The target is an HPt domain-containing protein from Polaribacter reichenbachii: MCRGNKESILKMVEVFIDQIPKFINELNTAFSDNDLLKIKNEVHKIKPTVHFFGAFKLKEQLLVIDGKTVNELGEIDLKHIIKNINFYASEVINELKTDYKIN

The starting design is an 81-residue minibinder: SISGAELIIRLFEAFDDEEMGRMIIRLGEHIMGGEARKAAEQLRKIKEYAKKIPPKKPVSVVLELYRQLDEQIEELERLAQ

Backbone model:
């Protein structure tokens, strides 16, 4: 019987679902402030969690930012990438709630 | 390639061990804390522990689990850079 294993995974999923809005708020604020280093730091911090739960579309967008220096971030359409991140973060929350039957 | 959450489920099915469960909880703490290097280190500990206990699955399944563990360790180390 794997009851404790289900509880452990469920608790991690619930924590991740709570982390995502906090990350998005920090990211959007950093973008509004033109704080490119903060954007990279927030992306770096959440990457392992996003990877671990198989949120591959979100991960792909994060890696665009992570693969660029601060100077390079100033030269790309960062607004579009941030918009994609907001969209996929919302999808991840909905998918996790559905997959793990969380209200 | 499988998610980390799927790998955890497969580890519990293959070994069904209480100490493995505690090690997995500690892995989760590192993942949720964004501590990719420590998460990779914890997966290495899980792999080494798994080698010391009898599996409940055939050798071919266990060898595939080791490969999947190595893939997760490598990706977490890459993410930690």
């Amino acid at each position: 019987m794997c009851r404790g294993n289900k509880e452990s995974i469920l608790k991690m999923v619930e924590v991740f679902i709570d982390q995502i809005p906090k990350f998005i708020n920090e990211l959007n604020t950093a973008f509004s402030d033109n704080d490119l280093l903060k954007i990279k730091n927030e992306v770096h911090k959440i990457k392992p969690t996003v990877h671990f739960f198989g949120a591959f579309k979100l991960k792909e967008q994060l890696l665009v930012i992570d693969g660029k220096t601060v100077n390079e971030l100033g030269e790309i359409d960062l607004k579009h990438i941030i918009k994609n991140i907001n969209f996929y973060a919302s999808e991840v929350i909905n998918e996790l709630k559905t997959d793990y039957k969380i209200n | 390639s499988i998610s980390g959450a799927e790998l955890i489920i497969r580890l519990f099915e293959a070994f069904d061990d209480e100490e493995m469960g505690r090690m997995i909880i500690r892995l989760g703490e590192h993942i949720m804390g964004g501590e990719a290097r420590k998460a990779a280190e914890q997966l290495r500990k899980i792999k080494e522990y798994a080698k010391k206990i009898p599996p409940k699955k055939p050798v071919s399944v266990v060898l595939e689990l080791y490969r999947q563990l190595d893939e997760q360790i490598e990706e977490l180390e890459r993410l930690a850079q």

The site is mostly helical. The target's Ile9, Met12, Val15, Phe16, Pro48, Phe52 and Phe53 offer nonpolar surface, alongside its polar Lys47, Thr49, His51 and Lys59. All structures and binding changes here come from computer prediction, not from experiments. Each variant is compared with the template, the best design so far. Changed residues belong to the binder, and the partners they touch belong to the target.

What does Met32Tyr do in the binder's second helix? Met32 lies against the target's Met12, Val15, Phe16, Thr49 and Phe53, with a backbone hydrogen bond to Gln19. Predicted binding is weaker. Tyrosine bonds to the backbone of Met12 but loses Phe16 and Gln19, so a flexible chain may fit this patch better than a ring.

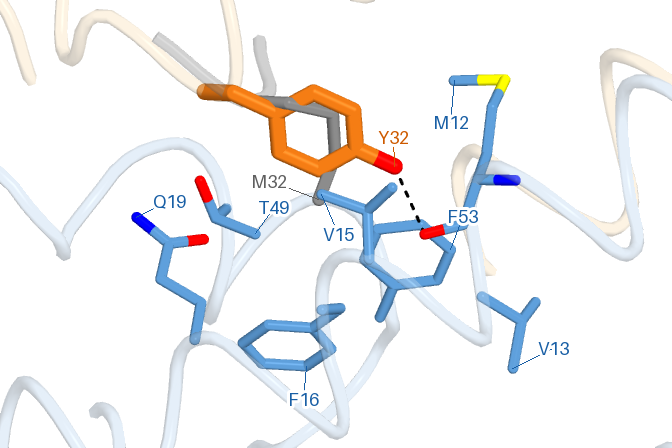
Met32Tyr near the target's Met12, Phe16 and Phe53, with the old side chain gray, the new one orange and target residues blue. These views use one predicted model apiece and draw its polar contacts as dashes; a bond that most other predictions lack is treated as absent in the text.

How does the fourth helix respond to Leu79Tyr? Leu79 rests on Lys47 and His51 and makes a backbone hydrogen bond to Lys47. The variant's predicted binding is much weaker. Tyrosine cannot be placed reliably, so a poor fit for its ring is only a guess.

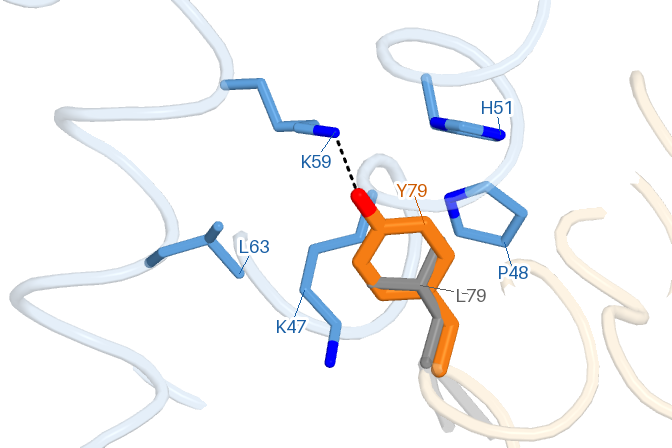
Leu79Tyr beside the target's Lys47, His51 and Lys59.

What follows from Glu75Trp, a turn earlier? Glu75 leans on His51 and forms a salt bridge with Lys59. Binding is predicted to be much weaker. Tryptophan still meets His51, but the salt bridge is gone, which probably explains the cost.

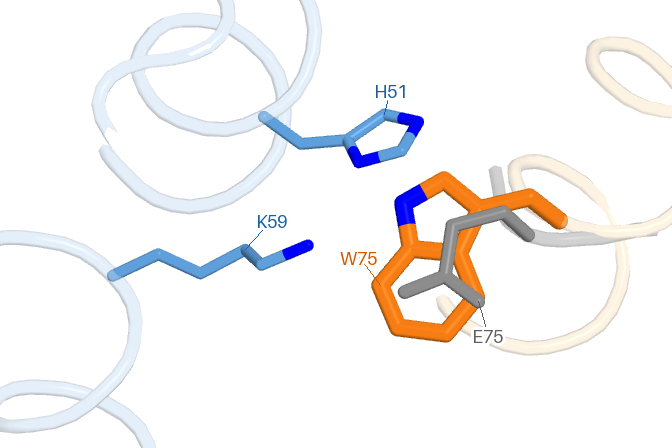
Glu75Trp with the target's His51 and Lys59.

And Glu75Asp? This shortens the side chain that touches His51 and Lys59 while keeping its charge. Predicted binding comes out weaker. Aspartate retains His51 but loses Lys59, suggesting that reach matters as well as charge.

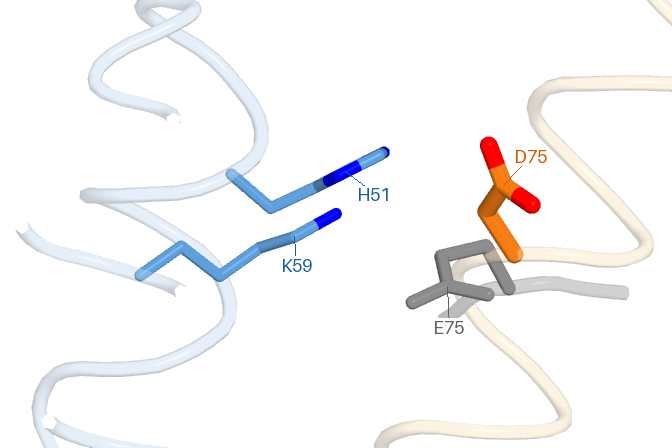
Glu75Asp with the target's His51 and Lys59.

What about Gln81Lys, at the binder's tail? Gln81 only grazes His44. Predicted binding stays about the same. Lysine brushes His44 and Lys47, probably too lightly to matter.

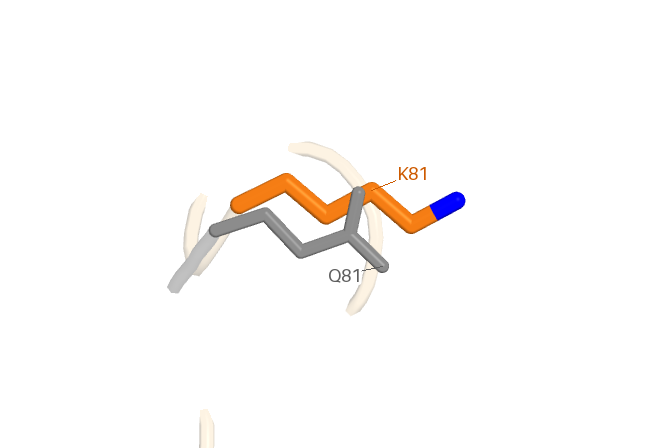
Gln81Lys, with no target residue near enough to draw.

How do Ile9Met, Glu75Lys and Leu76Met fare together? The binder's Ile9, in its first helix, touches the target's Ile9, Glu75 pairs with Lys59, and Leu76 skims Pro48 and His51. The result is much weaker predicted binding. Met9 keeps its partner and Met76 settles on Pro48, while Lys75 holds only His51. Replacing the salt bridge with like charges is the likeliest cause, though it is not tested alone.

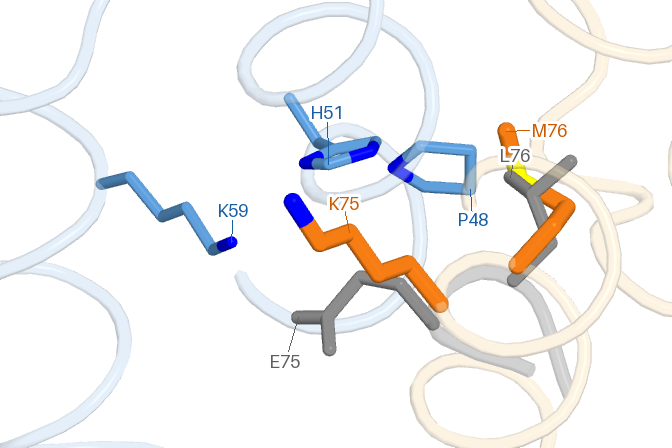
Glu75Lys and Leu76Met near the target's Pro48, His51 and Lys59.

What happens with Gly4Phe and Phe12Leu in the first helix? Gly4 makes a backbone-to-backbone hydrogen bond with Phe52, and Phe12 touches Asn5. Predicted binding is stronger, and this variant becomes the template. Phe4 gives up the bond but lies against His51 and Phe52, while Leu12 stays on Asn5. The added ring contact may help, but the two changes cannot be separated.

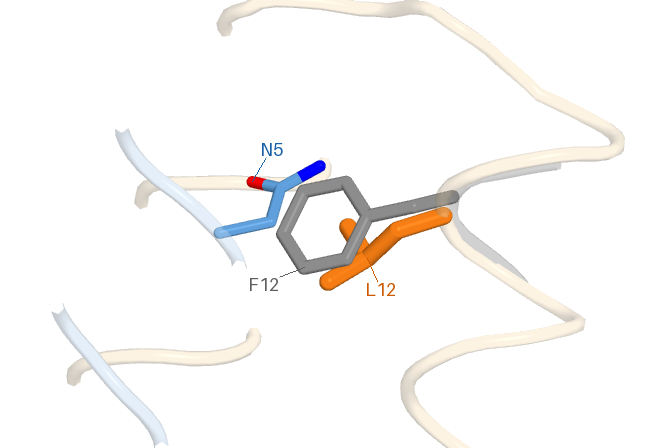
Phe12Leu beside the target's Asn5.

Where do Ile8Val, Gly34Asn and Glu75Ile lead? Ile8 contacts the target's Ile9 and Phe52, Gly34 sits in a loop just within reach of Lys45 and Pro48, and Glu75 bridges to Lys59. Modelled binding is much weaker. Asn34 gains a hydrogen bond to the backbone of Lys45, but Val8 loses the target's Ile9 and Ile75 loses Lys59. These losses plausibly outweigh the gain.

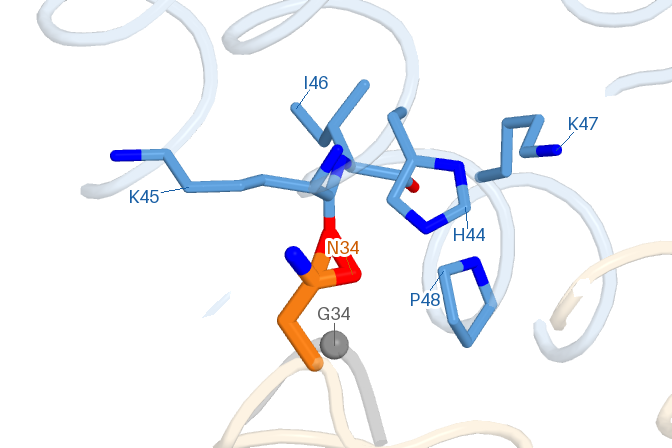
Gly34Asn near the target's Lys45 and Pro48.

What comes of Phe4Met, Leu12Ile and Leu79Gln? Phe4 covers His51 and Phe52, Leu12 meets Asn5, and Leu79 touches Lys47 and His51. Together they give weaker predicted binding. Ile12 adds Lys6 and the target's Ile9, and Met4 regains the backbone bond to Phe52. However, Met4 and Gln79 both leave His51, and Gln79 drops the bond to Lys47, any of which may contribute.

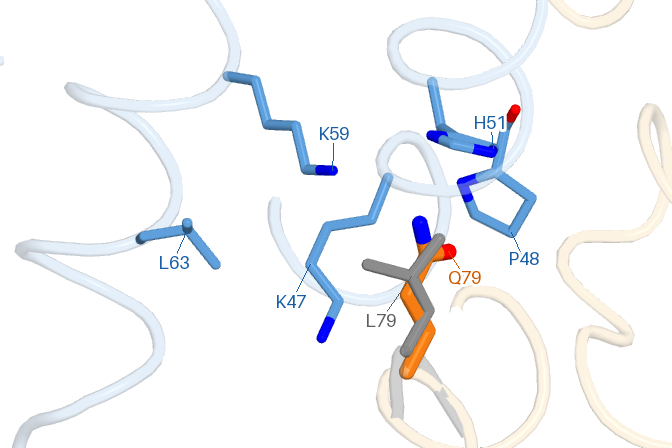
Leu79Gln near the target's Lys47 and His51.

What is the effect of Ala5Leu in the first helix? Ala5 touches Phe52 and Phe53, and its backbone bonds to that of Phe52. Binding is predicted to be stronger, making this the new template. Leucine keeps those contacts and also reaches the target's Ile9, probably filling nonpolar space that alanine leaves open.

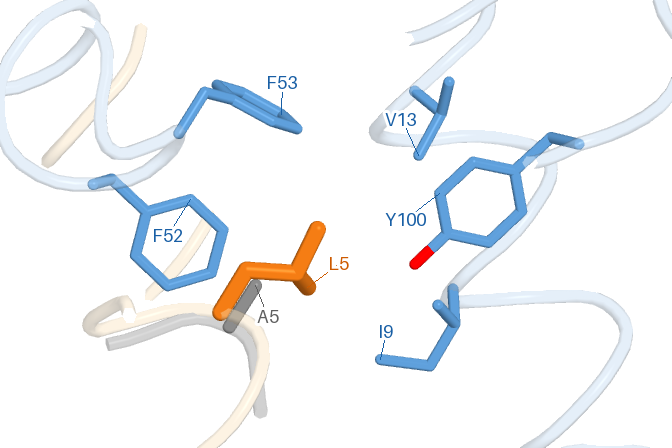
Ala5Leu among the target's Ile9, Phe52 and Phe53.

How does Phe4Gly combine with Ile31Leu? Phe4 lies on His51 and Phe52, while Ile31, in the second helix, contacts Pro48, Thr49 and Phe52. Predicted binding turns out much weaker. Gly4 offers only a backbone bond to Phe52, and Leu31 keeps its backbone bond to Thr49 but no longer packs against it. The binder's Leu5 also slips off the target's Ile9 and Phe52, so several losses may add up.

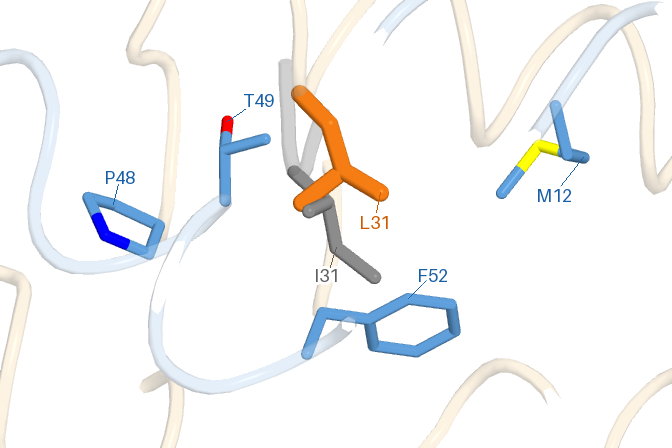
Ile31Leu near the target's Pro48, Thr49 and Phe52.

What if Leu5Ser accompanies Met32Phe? Leu5 touches the target's Ile9, Phe52 and Phe53, and Met32 now packs with Met12, Val15 and Phe53. The pair has much weaker predicted binding. Phe32 keeps methionine's partners and adds Thr49, whereas Ser5 retains only Phe52. A small polar residue on this nonpolar patch seems the likelier culprit, though the ring may share the blame.

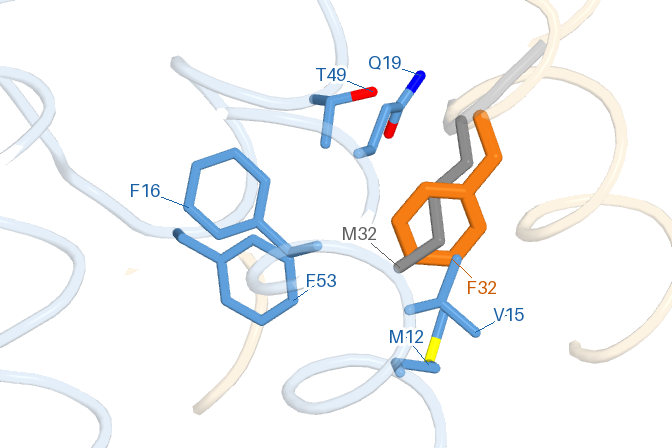
Met32Phe among the target's Met12, Val15, Thr49 and Phe53.

What does Ala40Lys do in the third helix? Ala40 has no consistent partner on the target. Predicted binding is essentially unchanged. Lysine finds no partner either, which suggests that the position lies outside the interface.

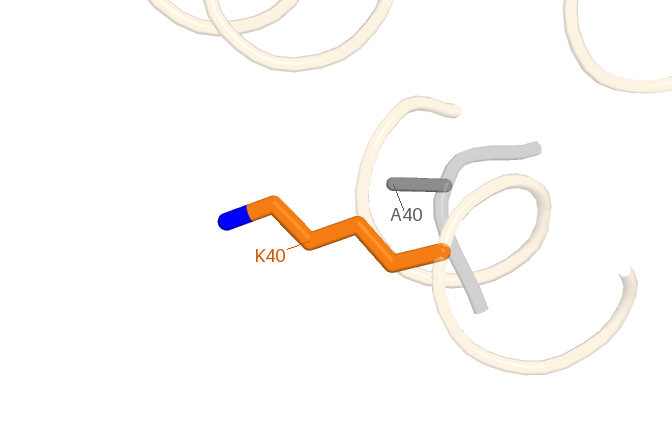
Ala40Lys, with the old binder overlaid on the new pose and no target residue near enough to draw.

How about Phe4Gly with Glu29Trp? Phe4 contacts His51 and Phe52, while Glu29, in the second helix, has no regular partner. There is little change in predicted binding. Gly4 again makes only its backbone bond, and Trp29 finds no lasting contact. The contacts do not explain why losing the ring is tolerated here.

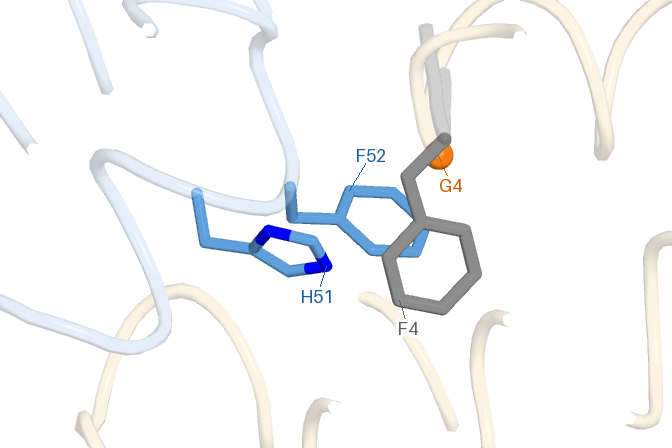
Phe4Gly beside the target's His51 and Phe52.

What does Leu79His bring? The leucine it replaces sits against Lys47 and His51. Predicted binding is weaker. Histidine hydrogen-bonds to Lys47 and the backbone of His44 and touches Pro48, but it leaves His51. As with glutamine here, losing that partner may matter more than what is gained.

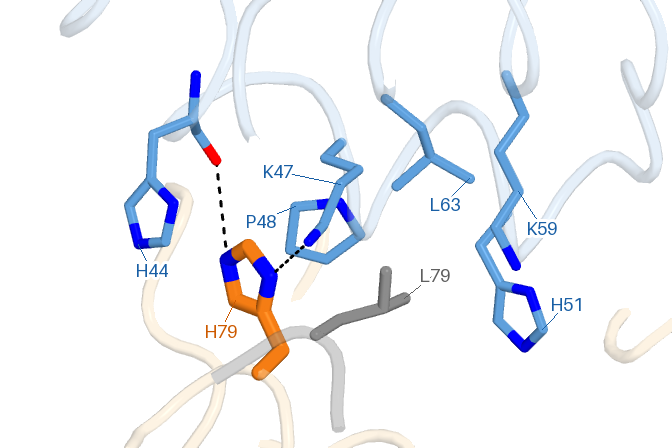
Leu79His near the target's His44, Lys47, Pro48 and His51.

What does Ile31Leu do alone? Ile31 meets Pro48, Thr49 and Phe52. Predicted binding holds roughly level. Leucine loses the packing against Thr49 but keeps the rest, including the backbone bond, which is apparently enough.

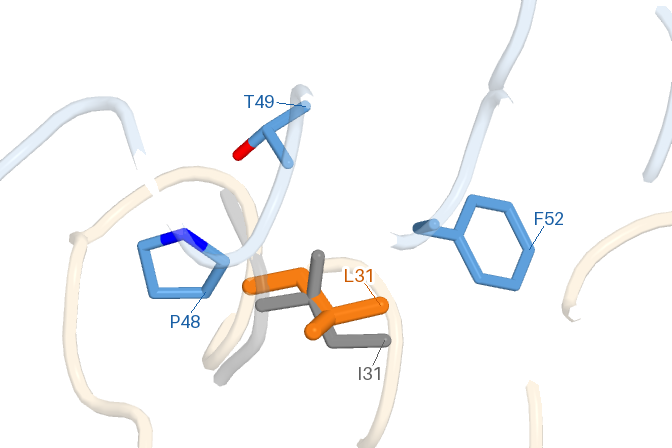
Ile31Leu with the target's Pro48, Thr49 and Phe52.

And when Phe4Gly, Glu29Trp and Ile31Leu come together? Phe4 and Ile31 both rest on Phe52, among other partners, and Glu29 has none. Binding is predicted to be much weaker. Gly4 loses its packing, Leu31 no longer packs against Thr49, and Trp29 stays unengaged. Gly4 and Leu31 are each tolerated in a variant lacking the other, so the two losses seem to compound.

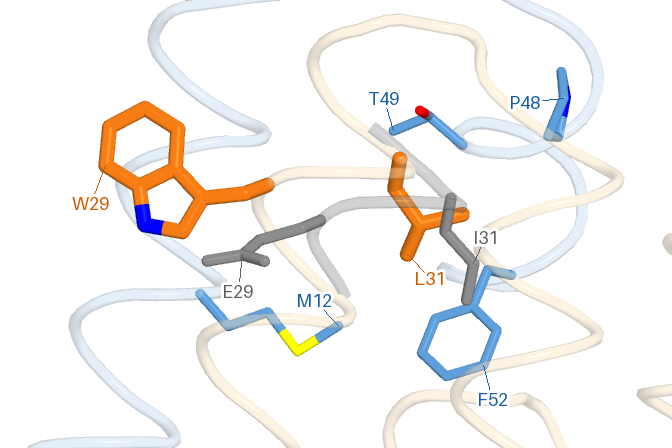
Ile31Leu and Glu29Trp, with the target's Met12, Pro48, Thr49 and Phe52.

What results from Glu29Trp, Arg37Glu and Leu79Glu? Neither Glu29 nor the third helix's Arg37 has a stable partner, while Leu79 lies on Lys47 and His51. Predicted binding is stronger, and the template takes all three changes. Trp29 now lies across Lys11, Met12 and Val15, while Glu37 remains out of contact. Glu79 keeps the backbone bond to Lys47, hydrogen-bonds to His51 and forms a salt bridge with Lys59. An acid plausibly suits this basic patch, but no single change can claim the gain.

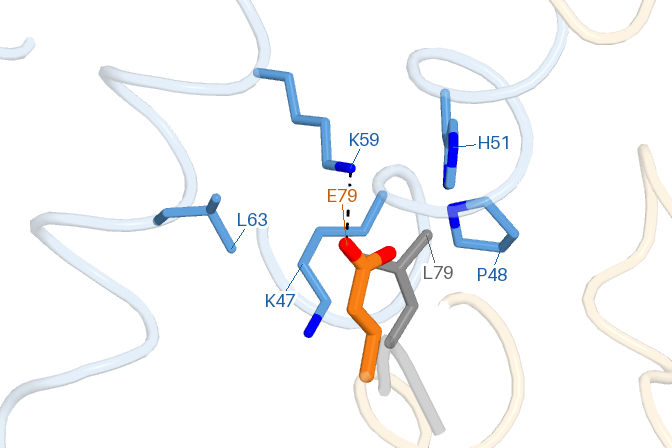
Leu79Glu near the target's Lys47, His51 and Lys59.

What happens with Gln72Ser in the fourth helix? Gln72 hydrogen-bonds to His51. Predicted binding is about the same, so the template stands. Serine makes no dependable contact, and the lost bond may be dispensable because other binder residues still engage His51.

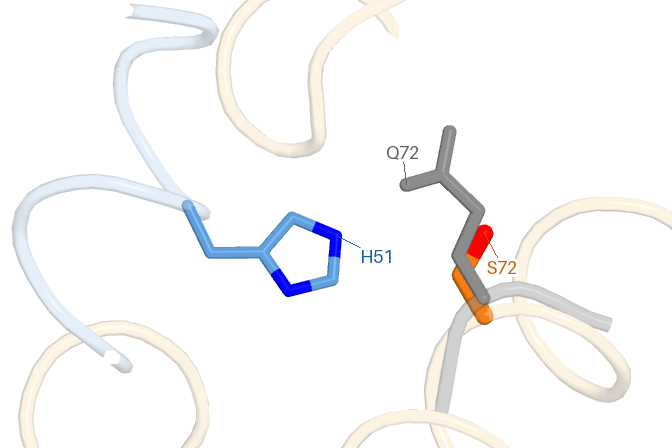
Gln72Ser beside the target's His51.

The best design carries Gly4Phe, Ala5Leu, Phe12Leu, Glu29Trp, Arg37Glu and Leu79Glu. Its interface is modelled with confidence, and its predicted binding is much stronger than the starting design's.

Its sequence is: SISFLELIIRLLEAFDDEEMGRMIIRLGWHIMGGEAEKAAEQLRKIKEYAKKIPPKKPVSVVLELYRQLDEQIEELEREAQ

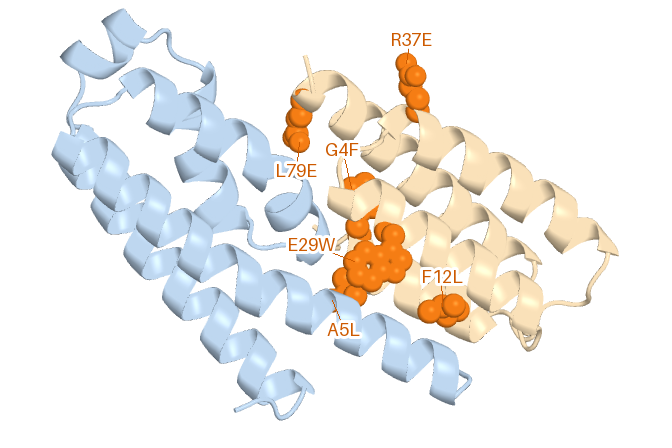
The final complex, with the target pale blue, the binder pale orange and side chains that differ from the start as orange spheres.

So what does this target want from a binder? The predictions favor nonpolar cover around its Phe52 and Phe53, supplied by leucine at binder position 5, phenylalanine at 4 and isoleucine at 8 and 31. They favor flexible methionine at 32, against the target's Met12, Val15 and Phe16. Near the target's His51 and Lys59 they favor glutamate, most clearly at 75 and probably at 79. Tryptophan at 29 may add packing, though it does so only in one combination, while positions 40, 72 and 81 tolerate the changes tried. The predictions argue against shortening or removing the acid at 75, placing rings at 79 or tyrosine at 32, and pairing glycine at 4 with leucine at 31. A small polar residue at 5 is probably also best avoided.